# Nanobody design against a Bacillaceae SH3 domain-containing protein

The target is an SH3 domain-containing protein from Bacillaceae: MIQDKQCNMFKVMKQHKSSYPNPIQLSKNQAVIAGEKYSGNESWERWVYCFTLDKKLEGWVPEQIIKKVGKEALIIEDYIAKELNVEVGERIIKRKELNGWLWVKNVETEEEGWVPQENVKPIAVEE

The starting nanobody, numbered sequentially along its chain: QVQLVESGGGSVQAGGSLRLSCAASGYTGNIPFMGWFRQAPGKEREGVAALSTRLGNTYYADSVKGRFTVSLDNAKNTVYLQMNSLKPEDTALYYCAASRPGPSPGLGVENYEYWGQGTQVTVSA

Predicted complex (target, then binder):
């Protein structure tokens, strides 16, 4: 079946460049301070600006990985806001997808991070 | 809607200091990161410094650490870049920028959606 060979391989169609030395990093079941939900451009909806409890790290976190338990906000899966720099023509393997971003592994460098879904296209593999 | 206006650029001898200002207006104050970027002739725009408007955390490119300081006046929605011990290599057009949502607001150009027109800094030997 074609779906039995669903492609996790993508090709970079538009470069992505980012640099962030200290991205917010969260573990499953970690409590966070959940702040404002983004209310601007529709392409960036479902982001909540969060802080670690010690307030040393901050950043946008996908709403889908935040679970409210009473007055607390808990992270339901590991998350790091690390973006990956990629060049046109590079091949990457999708691991997960949230809010228009793909967590990927670059095939040649083995580096991992977030890239915008709109910058890449799936590569179909048939056998 | 967000407008950013830089000022404070100019010419200075190496070893001198300048202070850049970036006045933000429009839908300001709810932007979590503000940044300073620069572009030298023939080079790509690069991140210089960034500041969290919420926690006051600061981030610097390695080339400016210890010499530049970014700060924020929340009441005026104004970001400053204090540049000390200037070098000829610091010569560039300096831009103020405001972040967009995404995994990492950082020093990456692609993490910023609002930009000023820039202010020129020229450092002579």
């Amino acid at each position: 079946m074609i779906q039995d060979k669903q492609c996790n391989m993508f090709k970079v169609m538009k470069q992505h460049k980012s640099s962030y030395p200290n991205p917010i990093q969260l573990s499953k079941n970690q409590a966070v301070i959940a702040g404002e939900k983004y209310s601007g451009n529709e392409s960036w909806e479902r982001w909540v600006y969060c802080f670690t409890l010690d307030k040393k790290l901050e950043g946008w976190v996908p709403e889908q990985i935040i679970k409210k338990v009473g007055k607390e906000a808990l992270i339901i899966e590991d998350y790091i806001a690390k973006e990956l720099n990629v060049e046109v023509g590079e091949r990457i393997i999708k691991r997960k997808e949230l809010n228009g971003w793909l967590w990927v592994k670059n095939v040649e460098t083995e580096e991992e991070g977030w890239v915008p879904q709109e910058n890449v296209k799936p590569i179909a593999v048939e056998e | 809607q967000v407008q950013l206006v830089e000022s404070g650029g100019g010419s200075v001898q190496a070893g001198g200091s300048l202070r850049l200002s970036c006045a933000a207006s429009g839908y300001t104050g709810n932007i979590p990161f503000m940044g300073w970027f620069r572009q030298a002739p023939g080079k790509e725009r690069e991140g210089v410094a960034a500041l969290s408007t919420r926690l006051g955390n600061t981030y610097y490119a390695d080339s400016v650490k210890g010499r530049f300081t970014v700060s924020l006046d929340n009441a005026k929605n104004t970001v400053y870049l204090q540049m000390n011990s200037l070098k000829p290599e610091d010569t560039a057009l300096y831009y103020c920028a405001a972040s967009r949502p995404g995994p990492s607001p950082g020093l990456g150009v692609e993490n910023y959606e609002y930009w000023g027109q820039g202010t020129q800094v020229t450092v002579s030997a």

All structures and outcomes here are computed predictions, with no experimental measurement behind them.

## CDR2 and CDR3 near target Tyr20 and Glu83

Judged against the parent sequence, the S104L design has a looser predicted hold on the target. In the parent, CDR3 residue Ser104 rests against target Tyr20 and Glu83, hydrogen bonding to the latter through its backbone. The leucine design has no reliable pose, which suggests that a bulky hydrophobe fits poorly beside this acid.

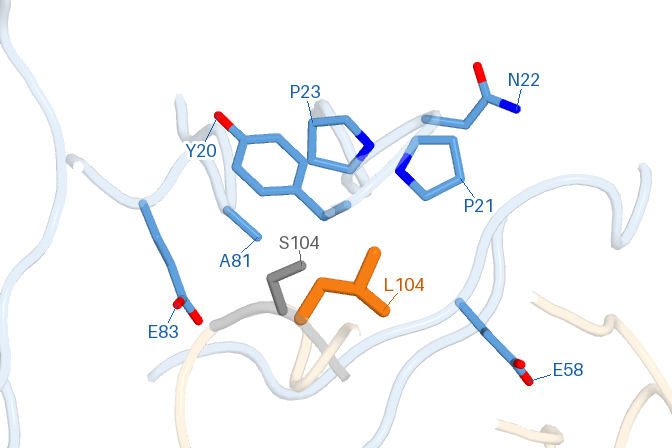
S104L near target Tyr20 and Glu83, with the old side chain gray, the new one orange and target residues blue. Throughout, dashed lines are the polar contacts of just the one model drawn; only those that persist from model to model count as bonds in the text.

Following Y59H and G106L, the binder is predicted to bind far more weakly. Tyr59 in CDR2 hydrogen bonds to target Tyr20 and lies against both that ring and Pro21, while Gly106 in CDR3 only grazes target Ser19 and Tyr20. The new complex cannot be placed with confidence. Histidine may be too short to replace tyrosine, or leucine may crowd the loop.

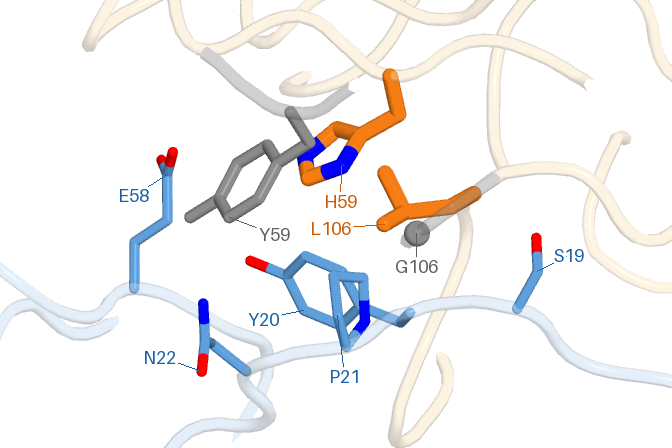
Y59H and G106L beside target Ser19, Tyr20 and Pro21.

Combining S52E, Y59D and P103Y gives much poorer predicted binding. Binder Ser52 hydrogen bonds to target Glu58, so a glutamate there could set acid against acid. Aspartate removes the ring that binder Tyr59 lays on target Tyr20. Pro103 in CDR3 nestles among target Trp47, Ala81, Glu83, Trp101 and Trp114, where tyrosine may not fit. No trustworthy pose emerges, and any of these edits could be responsible.

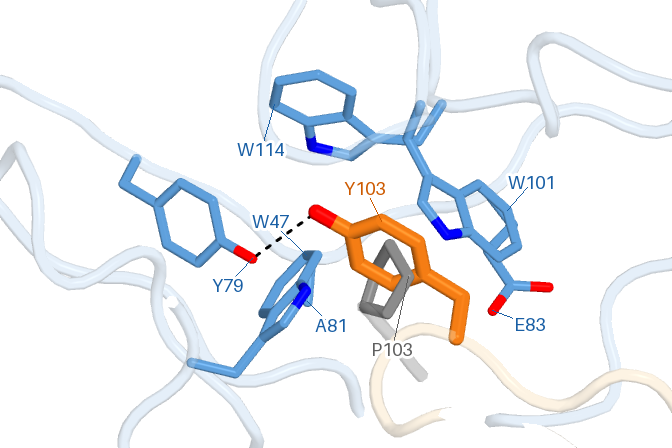
P103Y among target Trp47, Ala81, Glu83, Trp101 and Trp114.

## Around target Trp60 and Phe51

With F33M and G102E, the binder is expected to bind far less avidly. Phe33 in CDR1 leans on target Glu58, and Gly102 in CDR3 brushes target Trp47, Trp60, Glu83 and Trp101. The modelled pose becomes uncertain. Burying a charge among tryptophans and near another acid is plausibly costly, though losing the binder's phenylalanine may also matter.

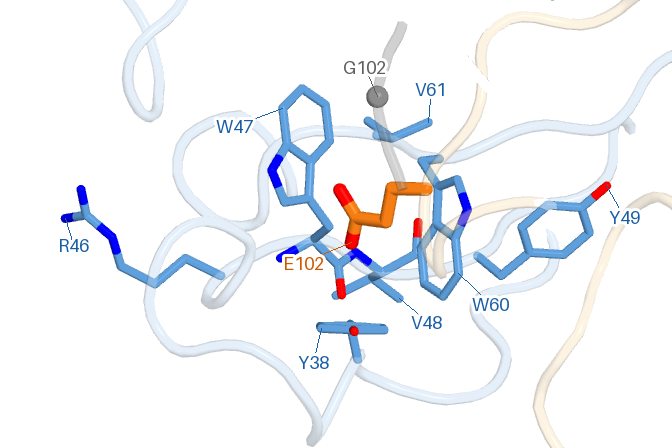
G102E near target Trp47 and Trp60, with the variant laid onto the earlier design's pose.

If the binder takes G102Y and L107Y, its complex is predicted to form less readily. Binder Tyr102 lies against target Tyr38 and Trp44, away from the glycine's neighbors. In CDR3, Leu107's backbone hydrogen bond with target Ser19 gives way to Tyr107 resting on target Tyr20.

The whole pose shifts. Binder Arg54, Asn57 and Pro103 find new contacts, but binder Pro32 leaves target Trp60, and binder Pro101 leaves target Tyr38 and Trp47. The added rings seem to cost the binder its original seating.

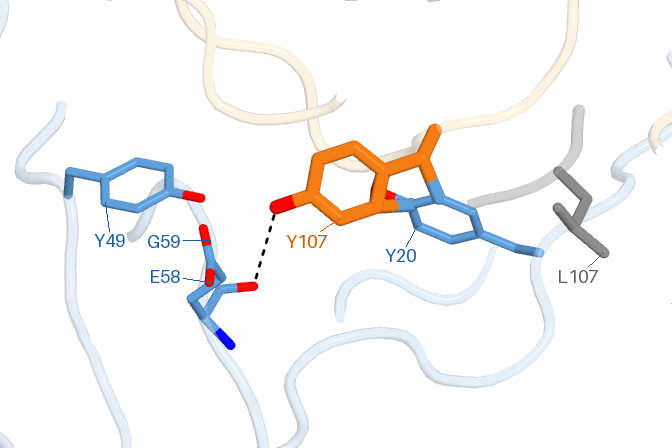
L107Y near target Tyr20, with the old binder laid onto the new pose.

Carrying R54E, the binder is about unchanged in predicted binding, and the parent sequence is kept. Arg54 in CDR2 forms a salt bridge with target Glu36 and contacts Phe51. Glutamate gives up the bridge but still meets the ring, so this charge pair appears to contribute little.

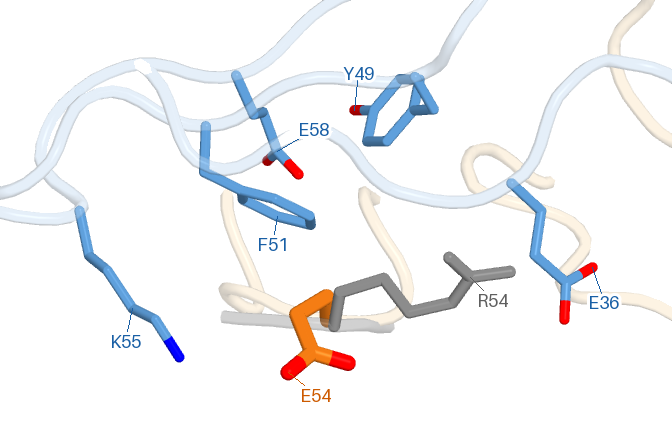
R54E beside target Glu36 and Phe51.

Relative to the parent sequence, the design with P32L and L55I has a far looser modelled grip. Pro32 in CDR1 sits on target Tyr49 and Trp60, and Leu55 in CDR2 fits against target Phe51, Lys55 and Glu58. Both replacements are hydrophobic, yet the pose is no longer dependable. Shape may be the issue, since leucine lacks proline's rigidity and isoleucine branches closer to the backbone than leucine does.

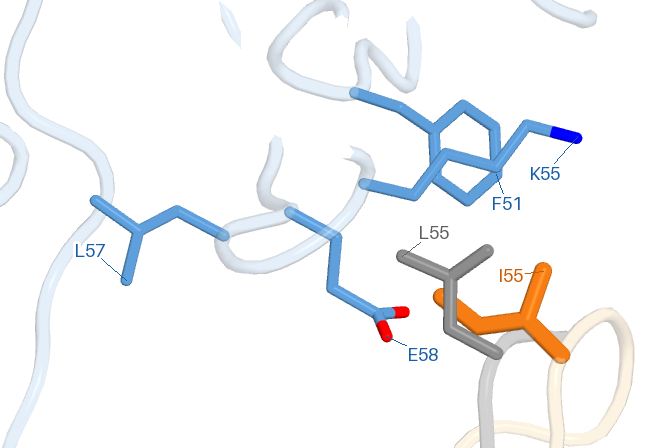
L55I against target Phe51, Lys55 and Glu58.

After G102N alone, the binder is computed to bind more weakly. The glycine's light contact with target Trp47, Trp60, Glu83 and Trp101 is replaced by no well-defined arrangement. Asparagine is probably too large or too polar for this aromatic recess.

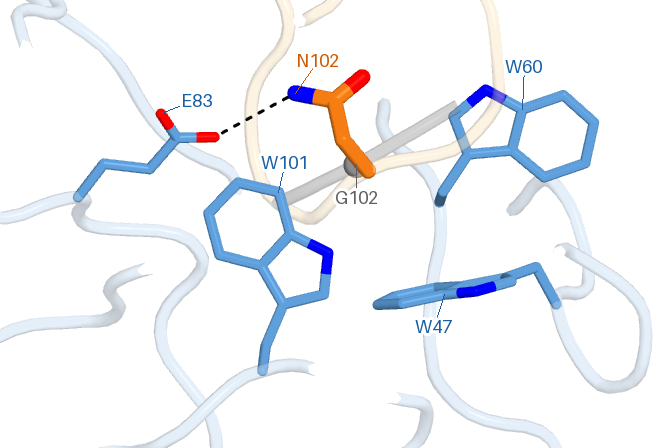
G102N among target Trp47, Trp60, Glu83 and Trp101.

## Target Tyr20 and the strand face at Tyr49

The pair S99Q and P105L gives improved predicted binding and becomes the parent sequence. In CDR3, Ser99 has no persistent target contact, whereas Gln99 just reaches target Trp60. Leu105 keeps the proline's contact with target Tyr20 and extends to Gly59, perhaps covering that surface more fully. Binder Ser104 now bonds to target Glu83 through its side chain instead of its backbone, and binder Phe33 leaves target Glu58. The two edits' contributions cannot be separated.

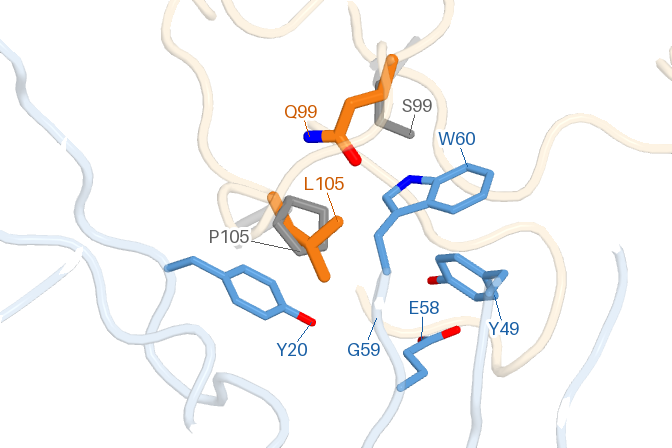
P105L and S99Q near target Tyr20, Gly59 and Trp60.

With P32F and S52D, the binder is expected to bind much less avidly, and its position is unresolved. Phenylalanine replaces the proline on target Tyr49 and Trp60, while aspartate replaces the serine that bonds to target Glu58. Repulsion from Glu58 would fit both designs with an acid at binder position 52, although neither isolates that edit.

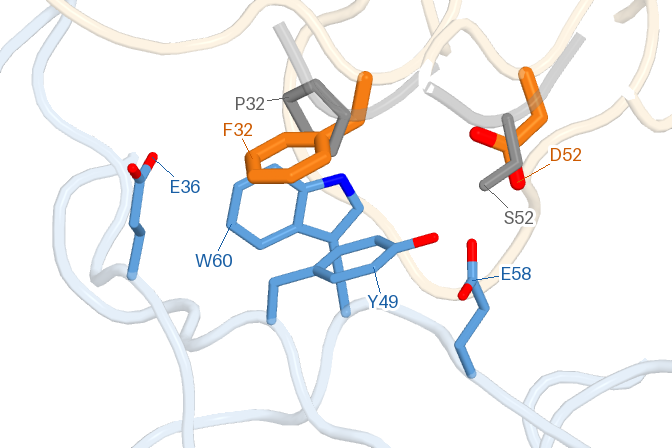
P32F and S52D near target Tyr49, Glu58 and Trp60.

Given P32Y and G108E, the complex is predicted to form more readily, and both edits carry forward. Binder Tyr32 retains the proline's contacts with target Tyr49 and Trp60, adds Phe51, and hydrogen bonds to the backbone of Glu36. In CDR3, Glu108 settles against target Lys17 and Ser18, where glycine makes no lasting contact.

Binder Tyr27 and Asn30 also gain hydrogen bonds to target Glu36 and Ser39 respectively, while binder Glu110 loses one to target His16. An aromatic ring evidently fits at position 32, which casts more suspicion on S52D in the preceding design.

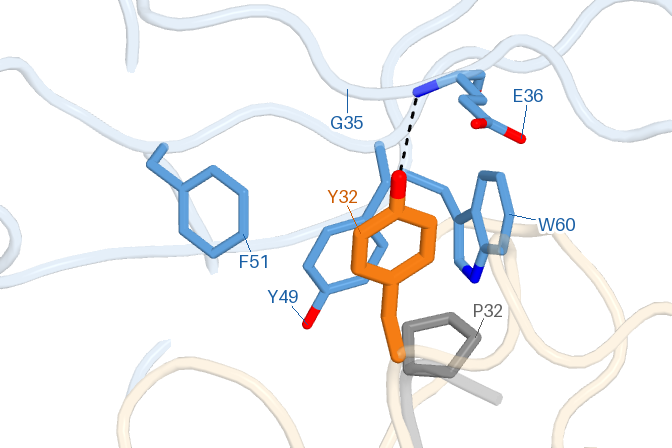
P32Y among target Glu36, Tyr49, Phe51 and Trp60.

## Target Glu83, Trp101 and the interface rim

Carrying S104P, the binder is impaired in predicted binding. In the parent sequence, Ser104 hydrogen bonds to target Glu83 and touches Trp101. Proline contacts both but cannot donate a hydrogen bond. Binder Leu107 gains a backbone bond to target Ser19, while binder Tyr27 loses its bond to target Glu36. Together with the leucine result, this suggests that position 104 prefers a small polar residue.

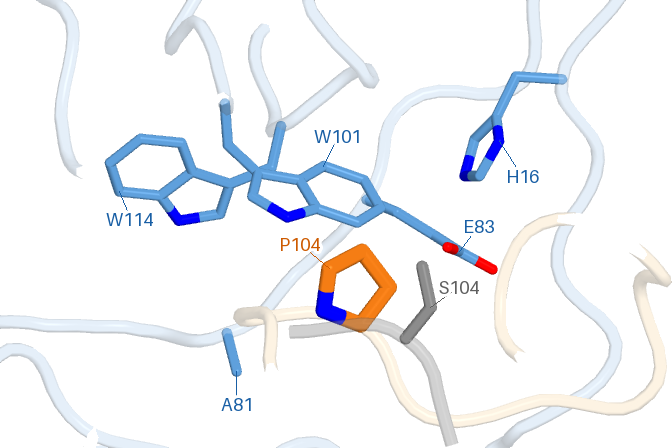
S104P beside target Glu83 and Trp101.

Against the parent sequence, the design with Y59W, S104T and E108G has a looser predicted hold. Binder Trp59 still rests on target Tyr20 but lacks the tyrosine's hydrogen bond and its contact with target Pro21. Binder Gly108 gives up target Lys17 and Ser18. Binder Thr104 keeps the bond to target Glu83, though neighboring Pro103 slips off target Ala81. Binder Glu110 regains its bond to target His16, apparently too little to offset these losses, which involve all three edits.

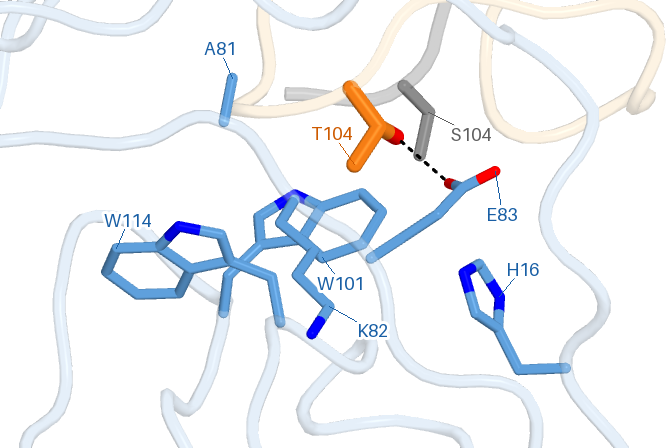
S104T near target Ala81, Glu83 and Trp101.

Following G102A, the binder is predicted to bind more strongly, and this design becomes the parent sequence. Where glycine only skims target Trp47, Trp60 and Trp101, alanine sits against Trp101. A methyl group seems to fill a space that suits asparagine poorly, and it may also steady the loop. Binder Pro103 gains contact with target Glu83, and binder Tyr59 moves its hydrogen bonding from target Tyr20 to Ser19. Binder Ser104 loses its bond to Glu83, so that bond alone cannot explain the preference for serine.

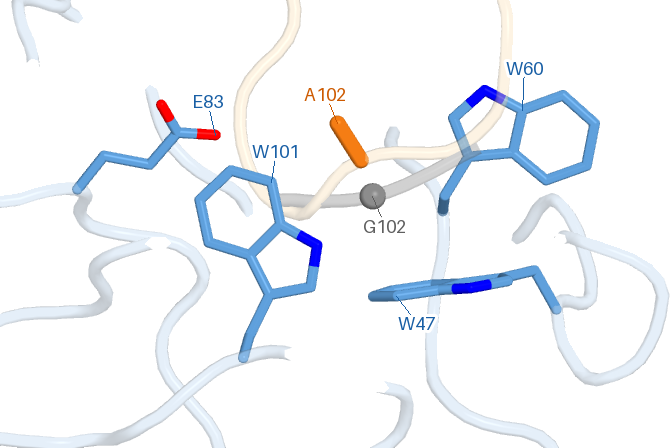
G102A among target Trp47, Trp60, Glu83 and Trp101.

Together, G29S, N30S and N111K give improved predicted binding and are kept. In CDR1, Ser29 grazes target Glu36, where glycine has no stable contact. Ser30 trades the asparagine's contact with target Tyr38 and hydrogen bond to Ser39 for light touches on Glu36, Ser39 and Trp60.

In CDR3, Asn111 hardly meets target Glu83, whereas Lys111 forms a salt bridge with it and hydrogen bonds to target Ser18. This is the likeliest source of the gain, though it is not tested alone. Binder Tyr59 bonds to target Tyr20 again in place of Ser19, and binder Leu105 loses a contact with target Glu58.

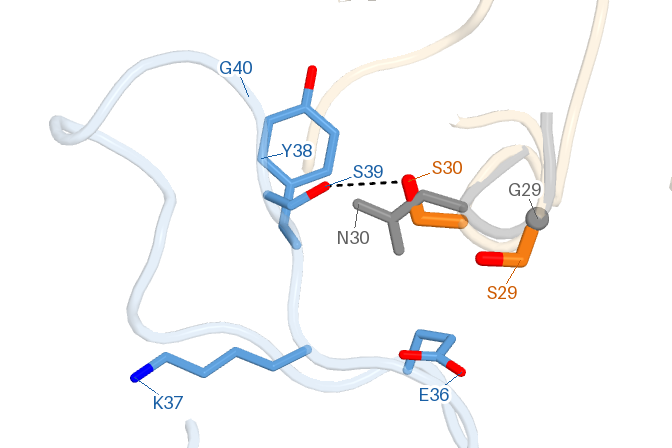
N30S and G29S beside target Glu36, Tyr38 and Ser39.

## The whole interface

The best design carries G29S, N30S, P32Y, S99Q, G102A, P105L, G108E and N111K. Its interface is confidently modelled, and its predicted binding is far better than the starting nanobody's.

Its sequence: QVQLVESGGGSVQAGGSLRLSCAASGYTSSIYFMGWFRQAPGKEREGVAALSTRLGNTYYADSVKGRFTVSLDNAKNTVYLQMNSLKPEDTALYYCAAQRPAPSLGLEVEKYEYWGQGTQVTVSA

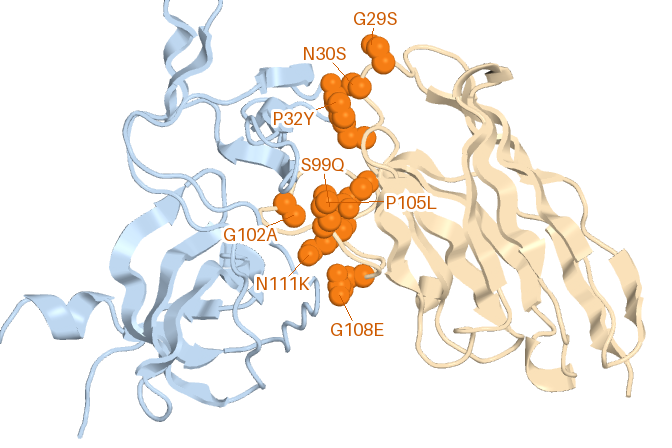
The final complex, with the target pale blue, the binder pale orange and side chains that differ from the start as orange spheres.

The predictions favor a compact CDR3 tip in the target's tryptophan cluster. Binder Pro101 meets target Tyr38, Trp44, Trp47 and Trp60, and binder Pro103 meets target Trp47, Trp101 and Trp114. Between them, alanine is the best residue tried at position 102, and serine fares best at 104, beside target Glu83.

On the strand face, the favored binder has Tyr32 across target Tyr49, Phe51 and Trp60, Leu55 on Phe51, and the neutral donors Ser52 and Asn57 at target Glu58. Binder Tyr59 and Leu105 cover target Tyr20. At the rim, binder Lys111 pairs with target Glu83, binder Glu108 lies against target Lys17, and binder Glu113 bonds to target Tyr38 and Asn41. The charge at binder position 54 seems to matter little.

The predictions argue against anything larger than alanine at binder position 102, and against leucine or proline at 104. More tentatively, since these edits only appear in combination, they discourage an acid at 52, a bulky ring at 103 and any replacement of Tyr59.